# Sequence changes in an antibody Fv designed against a Flammeovirga UPF0033 protein

A helical lysine, ringed by acidic and aromatic antibody side chains, was the most distinctive residue of the site on the target, a UPF0033 domain-containing protein from Flammeovirga. All structures and effects of sequence changes were predicted computationally, not measured.

Target sequence: MESPELKKLDCSSLNCPMPIVKIAKAIKTMEIGEQVEVVATDPAFKADVEAWIRKTGHKMISFVEEGKSKTTVIEKTK

Starting design: VH: QVQLVQSGAEVKKPGSSVKVSCKASGYTLSNGYIEWVRQAPGQGLEWMGIILPIVGETDYNQRFKGRVTITADESTSTAYMELSSLRSEDTAVYYCARHLLGSRLGLDLWGQGTLVTVSS VL: DIVMTQTPLSLSVTPGQPASISCRSSQSLVGSNGYSYLHWYLQKPGQSPQLLIYEVSNRFSGVPDRFSGSGSGTDFTLKISRVEAEDVGVYYCMQDSHQPVTFGQGTKLEIK

Predicted starting complex, target first:
Amino acid sequence: MESPELKKLDCSSLNCPMPIVKIAKAIKTMEIGEQVEVVATDPAFKADVEAWIRKTGHKMISFVEEGKSKTTVIEKTK
Amino acid sequence: QVQLVQSGAEVKKPGSSVKVSCKASGYTLSNGYIEWVRQAPGQGLEWMGIILPIVGETDYNQRFKGRVTITADESTSTAYMELSSLRSEDTAVYYCARHLLGSRLGLDLWGQGTLVTVSS
Amino acid sequence: DIVMTQTPLSLSVTPGQPASISCRSSQSLVGSNGYSYLHWYLQKPGQSPQLLIYEVSNRFSGVPDRFSGSGSGTDFTLKISRVEAEDVGVYYCMQDSHQPVTFGQGTKLEIK
């Protein structure tokens, strides 16, 4: 009944391009179908991660903003 | 000046490989992606693949996957595209182009192109 | 793969007259974020392609205002309000909304 534990990345102290670097490195270690939750505060993060998703073909499951905090869940598709 | 400068034209035999270089100057290679596009004589544009040099992450057009390898060397600000098992239909001008991280501009800077001629 | 279909494939225009180029995609280019990453490029004779219009309707820096883009979903248009001699070349639409990136066949613009 319990879901597998969701991998989490904290990028909240990082600026462009480092959140994308951290996500890309994490995705390399994951299995296809696994998900990672990423938290960032860099103003450029939404644009960067959206471009990265388009370029890589991975799946953005969600994107939520609360104040300066930006949380996205990404699924590895290949 | 901000530019992408590619290696010179090459003449190759079928079955061989070619490696085209693309040197970035006037900007930091690690601030974006390098994408490769080719154009056969008198034909349109065909996207080949992409690299994010800061981490070495690549993706390829499935049409070329298995024959194309894209790499980058941050220390020389240079990206490379290698195409193996060349055929006559691979005769084309090969372009590198950049897409900056965070940008919605698409491919805003292109190299001058490298003609690769495949003939026996 | 998304097929991008341009019409016409060739266009001969008297200087000072308008020109219009259509680009149609085989699927919607509207991504989950609401954006359409449809771009227009010009390849002048003997040159590399250069960006004209990004994200459907935005002119790239330095592009004259006689160039404009419009459209949504699957149908897009590039317009040149008054064609000049320097506009000669091949125009391509490109989609970057879906992998792999694909281009239209090109529209050759000539002055008559």

Numbering is sequential along each chain. HC and LC mark the binder's heavy and light chains, and unprefixed residues belong to the target.

Initially, that lysine, Lys55, formed salt bridges with HC Glu35 and LC Asp96 and lay against HC Tyr33, HC Ile50 and HC His99. LC Asp96 also paired with Arg54. CDR-H3 reached Pro17, Ile20 and Asp48, while CDR-L1 met Glu50. Each candidate was made from, and compared with, the best design so far, called the working design.

## Candidate 1

The swaps HC Y33V and HC E35K tended to worsen predicted binding. The tyrosine had rested against Lys55 and the glutamate had balanced its charge. The candidate could not be placed reliably, plausibly because it shrank that cover and set a positive charge opposite the target's lysine.

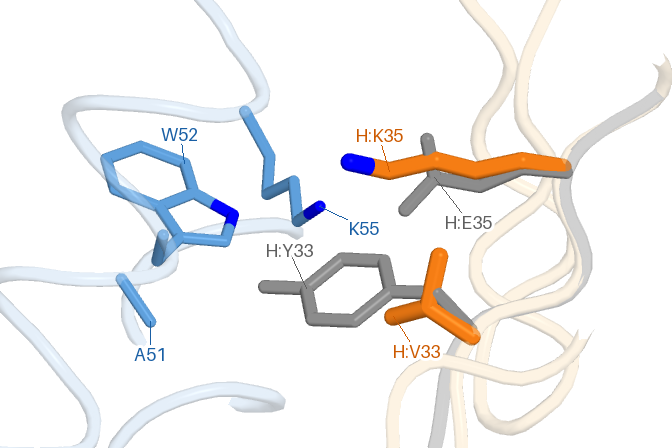
HC Y33V and HC E35K are overlaid on the earlier pose, with old side chains gray, new ones orange, and target Ala51, Trp52 and Lys55 blue. Dashes in these pictures mark polar contacts in a single prediction; some don't hold up in repeat predictions, and the text doesn't count them.

## Candidate 2

The mutant carrying HC E35Y and LC D96Q looked like a step backward in the predictions. Both acids had paired with Lys55, and the aspartate with Arg54 too. No dependable binding geometry emerged. Neutral side chains cannot form salt bridges, which likely mattered beside these basic residues.

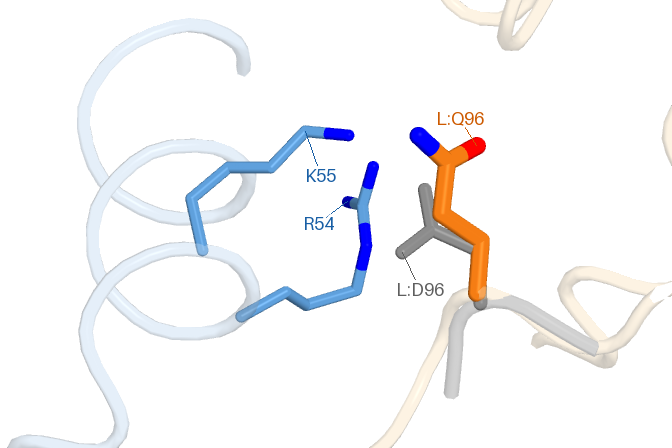
LC D96Q is overlaid on the earlier pose beside Arg54 and Lys55.

## Candidate 3

The variant with HC V55M and LC Q99T was modelled as a worse binder than the working design. The valine had touched Ala24 and Lys25 and bonded through its backbone to Lys28, while the glutamine had hydrogen-bonded to the Lys55 backbone. The new arrangement was too uncertain to reveal a cause, and the starting design stayed.

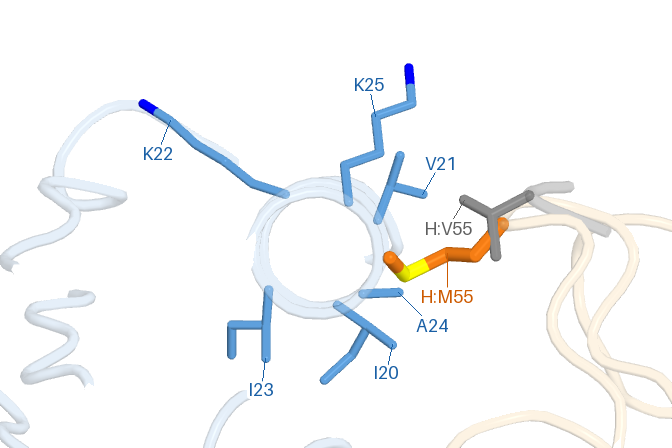
HC V55M is overlaid on the earlier pose near Val21, Ala24 and Lys25.

## Candidate 4

The binder was altered by HC L101F, HC R104Y and LC S97T, and its predicted grip was greatly tightened. HC Phe101 kept the leucine's contacts with Pro17 and Ile20 and added Cys16 and Asp48. HC Tyr104 settled against Ala47, whereas the arginine had lacked a stable partner, and HC Tyr33 picked up Trp52. LC Thr97, like the serine, only grazed Arg54.

The broad aromatic rings probably covered the target more fully, although no swap was tested alone. This became the working design.

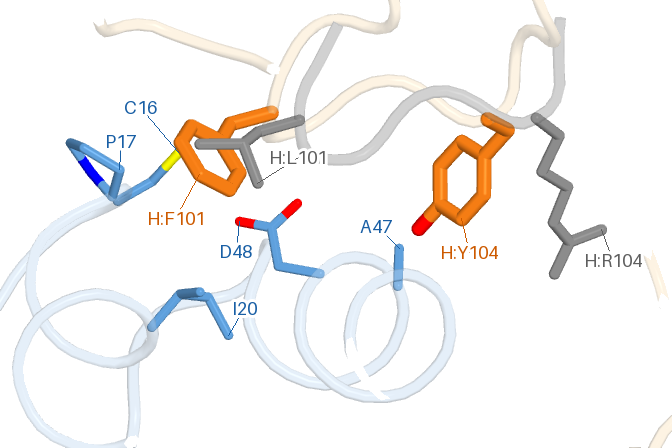
HC L101F and HC R104Y are shown with Cys16, Pro17, Ile20, Ala47 and Asp48.

## Candidate 5

The variant with HC L29I and HC H99Y probably bound about equally well, by computation. Neither residue at HC position 29 engaged the target consistently. HC Tyr99 lay against Lys55, as the histidine had, and also reached Ala51, without evident net benefit. Neither swap was kept.

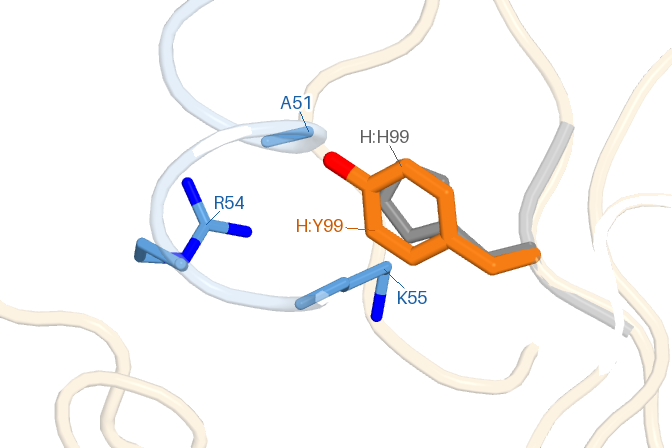
HC H99Y is shown with Ala51, Arg54 and Lys55.

## Candidate 6

The predicted effect of HC F101L, LC N33D and LC T97S on binding was strongly detrimental. The binder shifted, and the restored leucine merely brushed Asp48, giving up Cys16, Pro17 and Ile20. LC Asp33 lost the asparagine's hydrogen bond to Glu50, LC Ser97 had no lasting contact, and HC Tyr33 left Trp52. Both the missing ring and an acid introduced near Glu50 may have contributed.

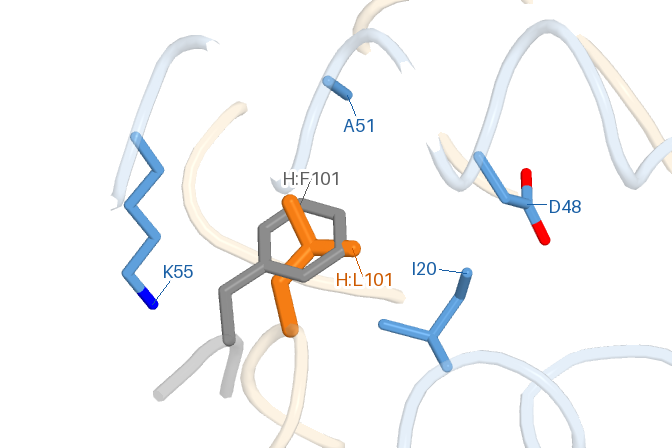
HC F101L is shown with Ile20, Asp48, Ala51 and Lys55, the old binder overlaid on the new pose.

## Candidate 7

Together, HC H99Y and LC N33D tended to weaken modelled binding. The tyrosine added contact with Ala51 and a hydrogen bond to Arg54, while HC Tyr33 lost Trp52. LC Asp33 replaced a hydrogen bond to Glu50 with a negative charge close to it. Because HC H99Y had been tolerated in candidate 5, repulsion between the acids was the likelier cause.

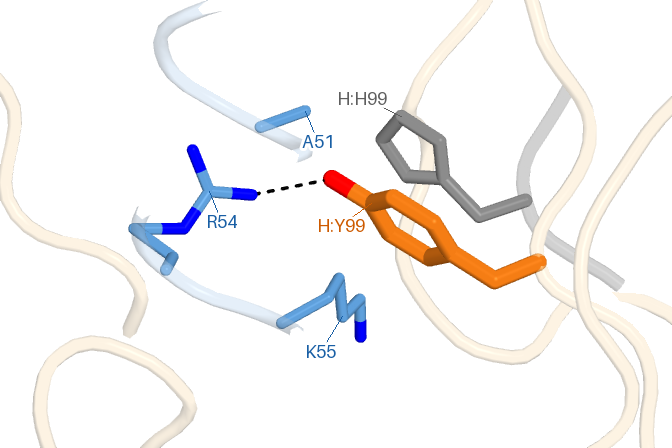
HC H99Y appears beside Ala51, Arg54 and Lys55.

## Candidate 8

The mutant with HC F101I and LC Q99R looked like a large step backward in predicted binding. No trustworthy pose remained. Branched isoleucine may have been unable to span Cys16, Pro17, Ile20 and Asp48 as the flat ring had. Arginine also brought positive charge to a position that had bonded to the backbone of Lys55.

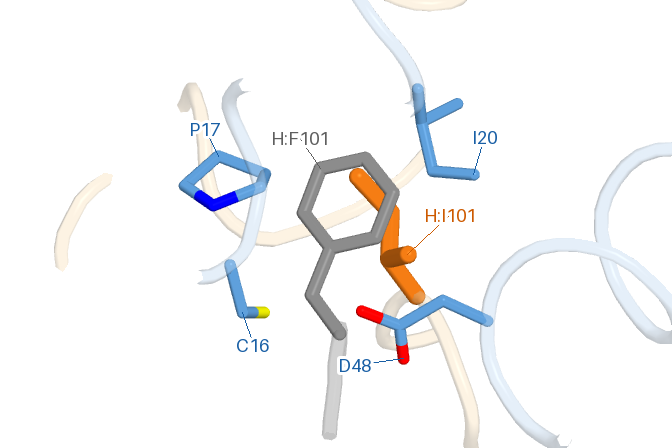
HC F101I is shown with Cys16, Pro17, Ile20 and Asp48.

## Candidate 9

The variant with HC H99Y and HC G102K looked, as modelled, like a better binder than the working design. HC Lys102 preserved the glycine's backbone hydrogen bond to Asp48 and laid its long side chain against Cys16 and Ala44. HC Tyr99 touched Ala51 and Lys55 and bonded to Arg54, although HC Tyr33 lost Trp52.

Earlier candidates with this tyrosine had brought no gain, which pointed to the lysine or to the combination. Both swaps were carried forward.

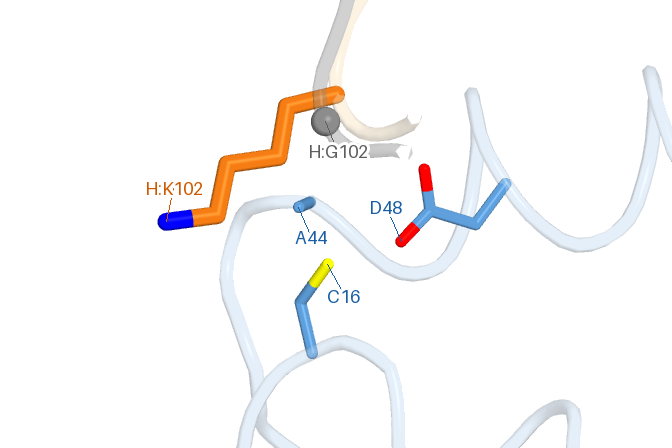
HC G102K is shown with Cys16, Ala44 and Asp48.

## Candidate 10

The swaps HC L29I and LC H98Q tightened the binder's computed grip. Neither position held a steady contact with the target before or after, so the contacts did not explain the gain. An indirect effect on loop shape was possible. Both swaps entered the working design.

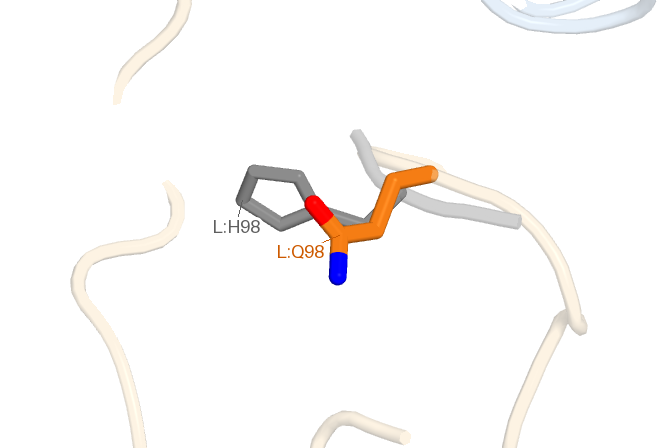
LC H98Q is shown with no target residue near enough to draw.

## Candidate 11

The variant with HC Y33E and HC E57I was expected to bind far worse. In the working design, the tyrosine had lain against Lys55 and once more Trp52, and the glutamate had touched and hydrogen-bonded to Trp52. The candidate found no convincing placement, perhaps because it removed both aromatic packing and the tryptophan's polar partner.

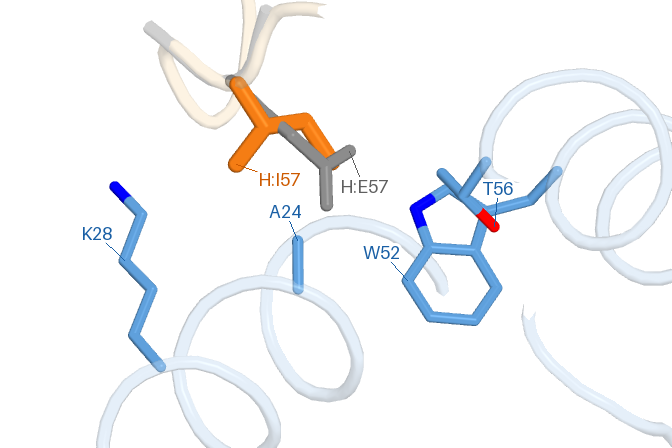
HC E57I is overlaid on the earlier pose near Ala24, Lys28, Trp52 and Thr56.

## Candidate 12

The computed effect of HC Y33K, HC E35Q and HC Y99I on binding was severely detrimental. All the replaced residues had engaged Lys55, the tyrosines by packing and the glutamate by a salt bridge. The new complex was poorly defined. Removing the rings and the acid while adding a positive charge probably left an unsuitable pocket for lysine.

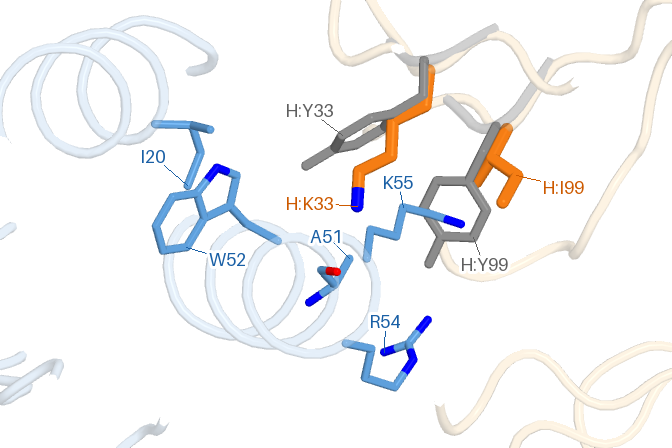
HC Y33K and HC Y99I are overlaid on the earlier pose near Ala51, Trp52, Arg54 and Lys55.

## Candidate 13

The pair LC N33Y and LC Q99I tended to improve predicted binding. Where the asparagine had met only Glu50, LC Tyr33 spread over Lys46, Glu50, Met60 and Phe63 and hydrogen-bonded to the Lys46 backbone. LC Ile99 traded a bond to the Lys55 backbone for packing against that residue.

LC Tyr37 gained a hydrogen bond and packing with Glu50, while HC Val55 lost its bond to Lys28 and HC Glu57 its packing against Trp52. The wider light-chain footprint apparently outweighed these losses, and both swaps were kept.

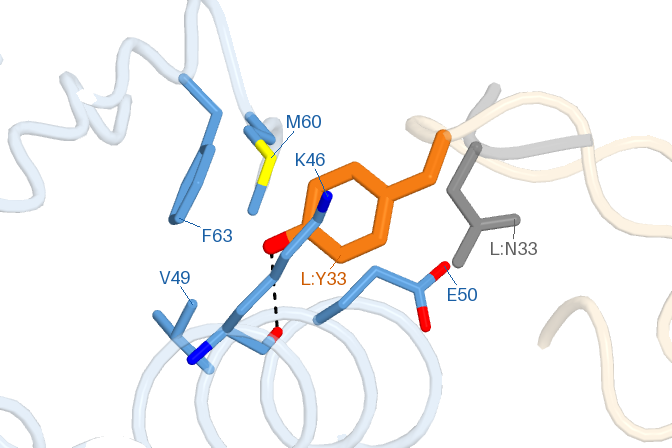
LC N33Y is shown with Lys46, Val49, Glu50, Met60 and Phe63.

## Candidate 14

The mutant combining HC Y33I, HC E57R and HC Y99I looked like a major setback in the predictions. It adopted a different pose, with HC Arg57 touching Cys16 and Pro17 and pairing with Asp48, whereas the glutamate had bonded to Trp52. HC Ile33 only skimmed Val21, and HC Ile99 held nothing steadily. The new salt bridge apparently could not make up for the tyrosines lost around Lys55.

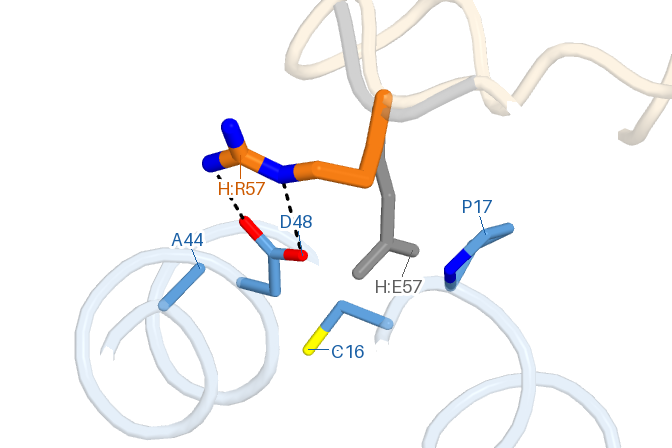
HC E57R is shown with Cys16, Pro17, Ala44 and Asp48, the old binder overlaid on the new pose.

## Candidate 15

The variant with HC E35Q, HC K102V and LC S32I was modelled as a far worse binder than the working design. HC Gln35 scarcely reached Lys55, and the salt bridge was gone. HC Val102 kept the backbone bond to Asp48 but lost Cys16 and Ala44, and HC Phe101 left Ile20. LC Ile32 fitted more closely against Glu50 and Met60 than the serine had, seemingly too little to compensate.

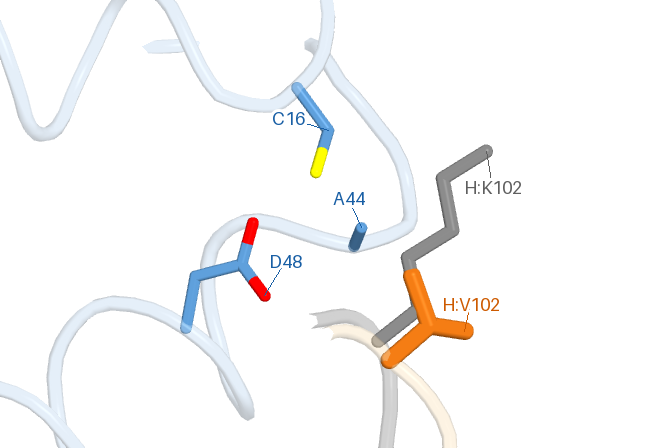
HC K102V is shown with Cys16, Ala44 and Asp48.

## Candidate 16

The binder was altered by HC K102F and LC I99W, and its predicted grip was greatly loosened. The lysine had fitted against Cys16 and Ala44, and the isoleucine against Lys55. Either bulky ring might have crowded its site, but without a reliable pose this remained conjecture.

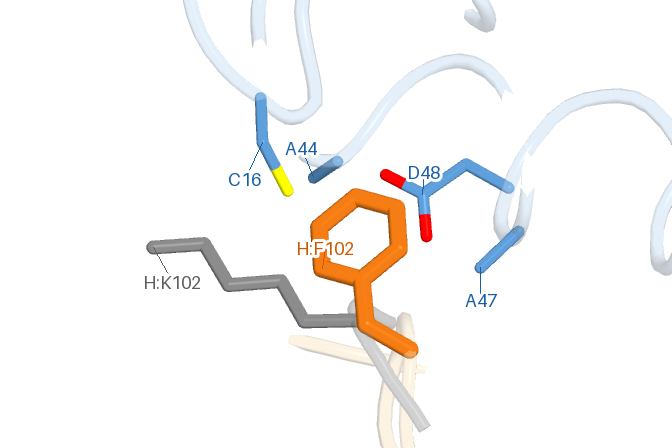
HC K102F is overlaid on the earlier pose near Cys16, Ala44, Ala47 and Asp48.

## Candidate 17

The variant with HC K102S and LC I99E was predicted to bind much worse. The serine kept the backbone bond to Asp48 and added another hydrogen bond there, but gave up Cys16 and Ala44. LC Glu99 still touched Lys55 without forming a salt bridge. LC Tyr33 lost its bond to Lys46, while HC Val55 regained Lys28 and HC Glu57 its packing against Trp52. The added polar contacts seemed a poor exchange for the lost packing.

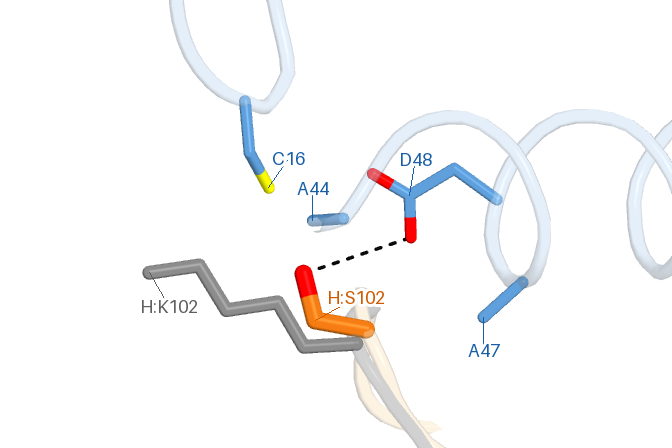
HC K102S is shown with Cys16, Ala44, Ala47 and Asp48.

## Candidate 18

The modelled effect of HC Y33W and HC L52Y on binding was strongly detrimental. HC Trp33 retained Lys55 and added Ala51 and Trp52. HC Tyr52 rested on Ile20, which the leucine had hardly reached, and HC Val55 recovered its bond to Lys28. These added contacts did not explain the decline, and the swaps were discarded.

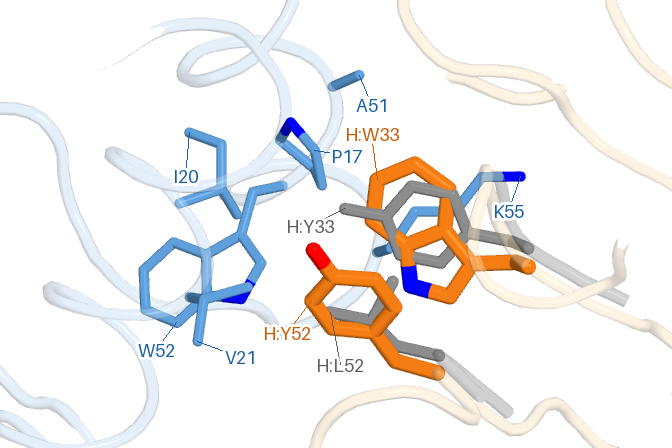
HC Y33W and HC L52Y are shown with Pro17, Ile20, Val21, Ala51, Trp52 and Lys55.

## The resulting design and the target's preferences

Candidate 13 was the best overall, predicted to bind far better than the start. It carried HC L29I, H99Y, L101F, G102K and R104Y, together with LC N33Y, S97T, H98Q and Q99I.

Final design: VH: QVQLVQSGAEVKKPGSSVKVSCKASGYTISNGYIEWVRQAPGQGLEWMGIILPIVGETDYNQRFKGRVTITADESTSTAYMELSSLRSEDTAVYYCARYLFKSYLGLDLWGQGTLVTVSS VL: DIVMTQTPLSLSVTPGQPASISCRSSQSLVGSYGYSYLHWYLQKPGQSPQLLIYEVSNRFSGVPDRFSGSGSGTDFTLKISRVEAEDVGVYYCMQDTQIPVTFGQGTKLEIK

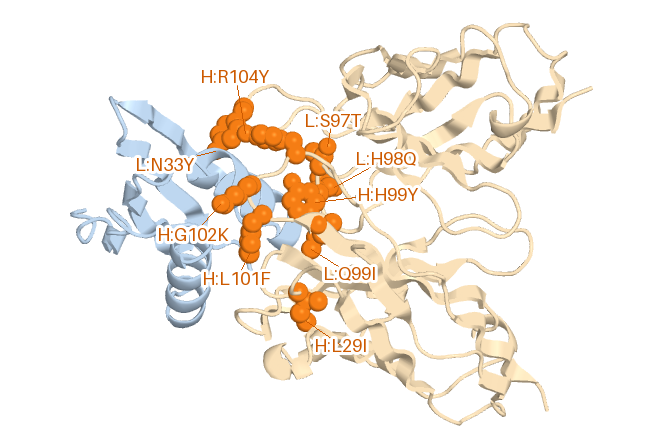
The final complex is shown with the target pale blue, the binder pale orange and side chains that differ from the start as orange spheres.

Because swaps came in groups, preferences at single positions remained inferences. The predictions favored an acidic, aromatic pocket for Lys55 and Arg54, with HC Glu35 and LC Asp96 supplying charge and HC Tyr33 and HC Tyr99 supplying packing. LC Ile99 bordered that pocket, and HC Glu57 gave Trp52 a hydrogen-bond partner.

Around this core, they favored well-fitted coverage: HC Phe101 over Cys16, Pro17 and Ile20, HC Tyr104 on Ala47, a long, flexible lysine at HC position 102 along Cys16 and Ala44, and LC Tyr33 across Lys46, Glu50, Met60 and Phe63.

They disfavored neutralizing the pocket's acids, adding positive charge near Lys55, placing an acid beside Glu50, and exchanging the interface rings for aliphatic side chains. Size alone was no guide, since candidates with tryptophan at HC position 33 or LC position 99 fared poorly, as did those with either a short or an aromatic side chain in place of HC Lys102.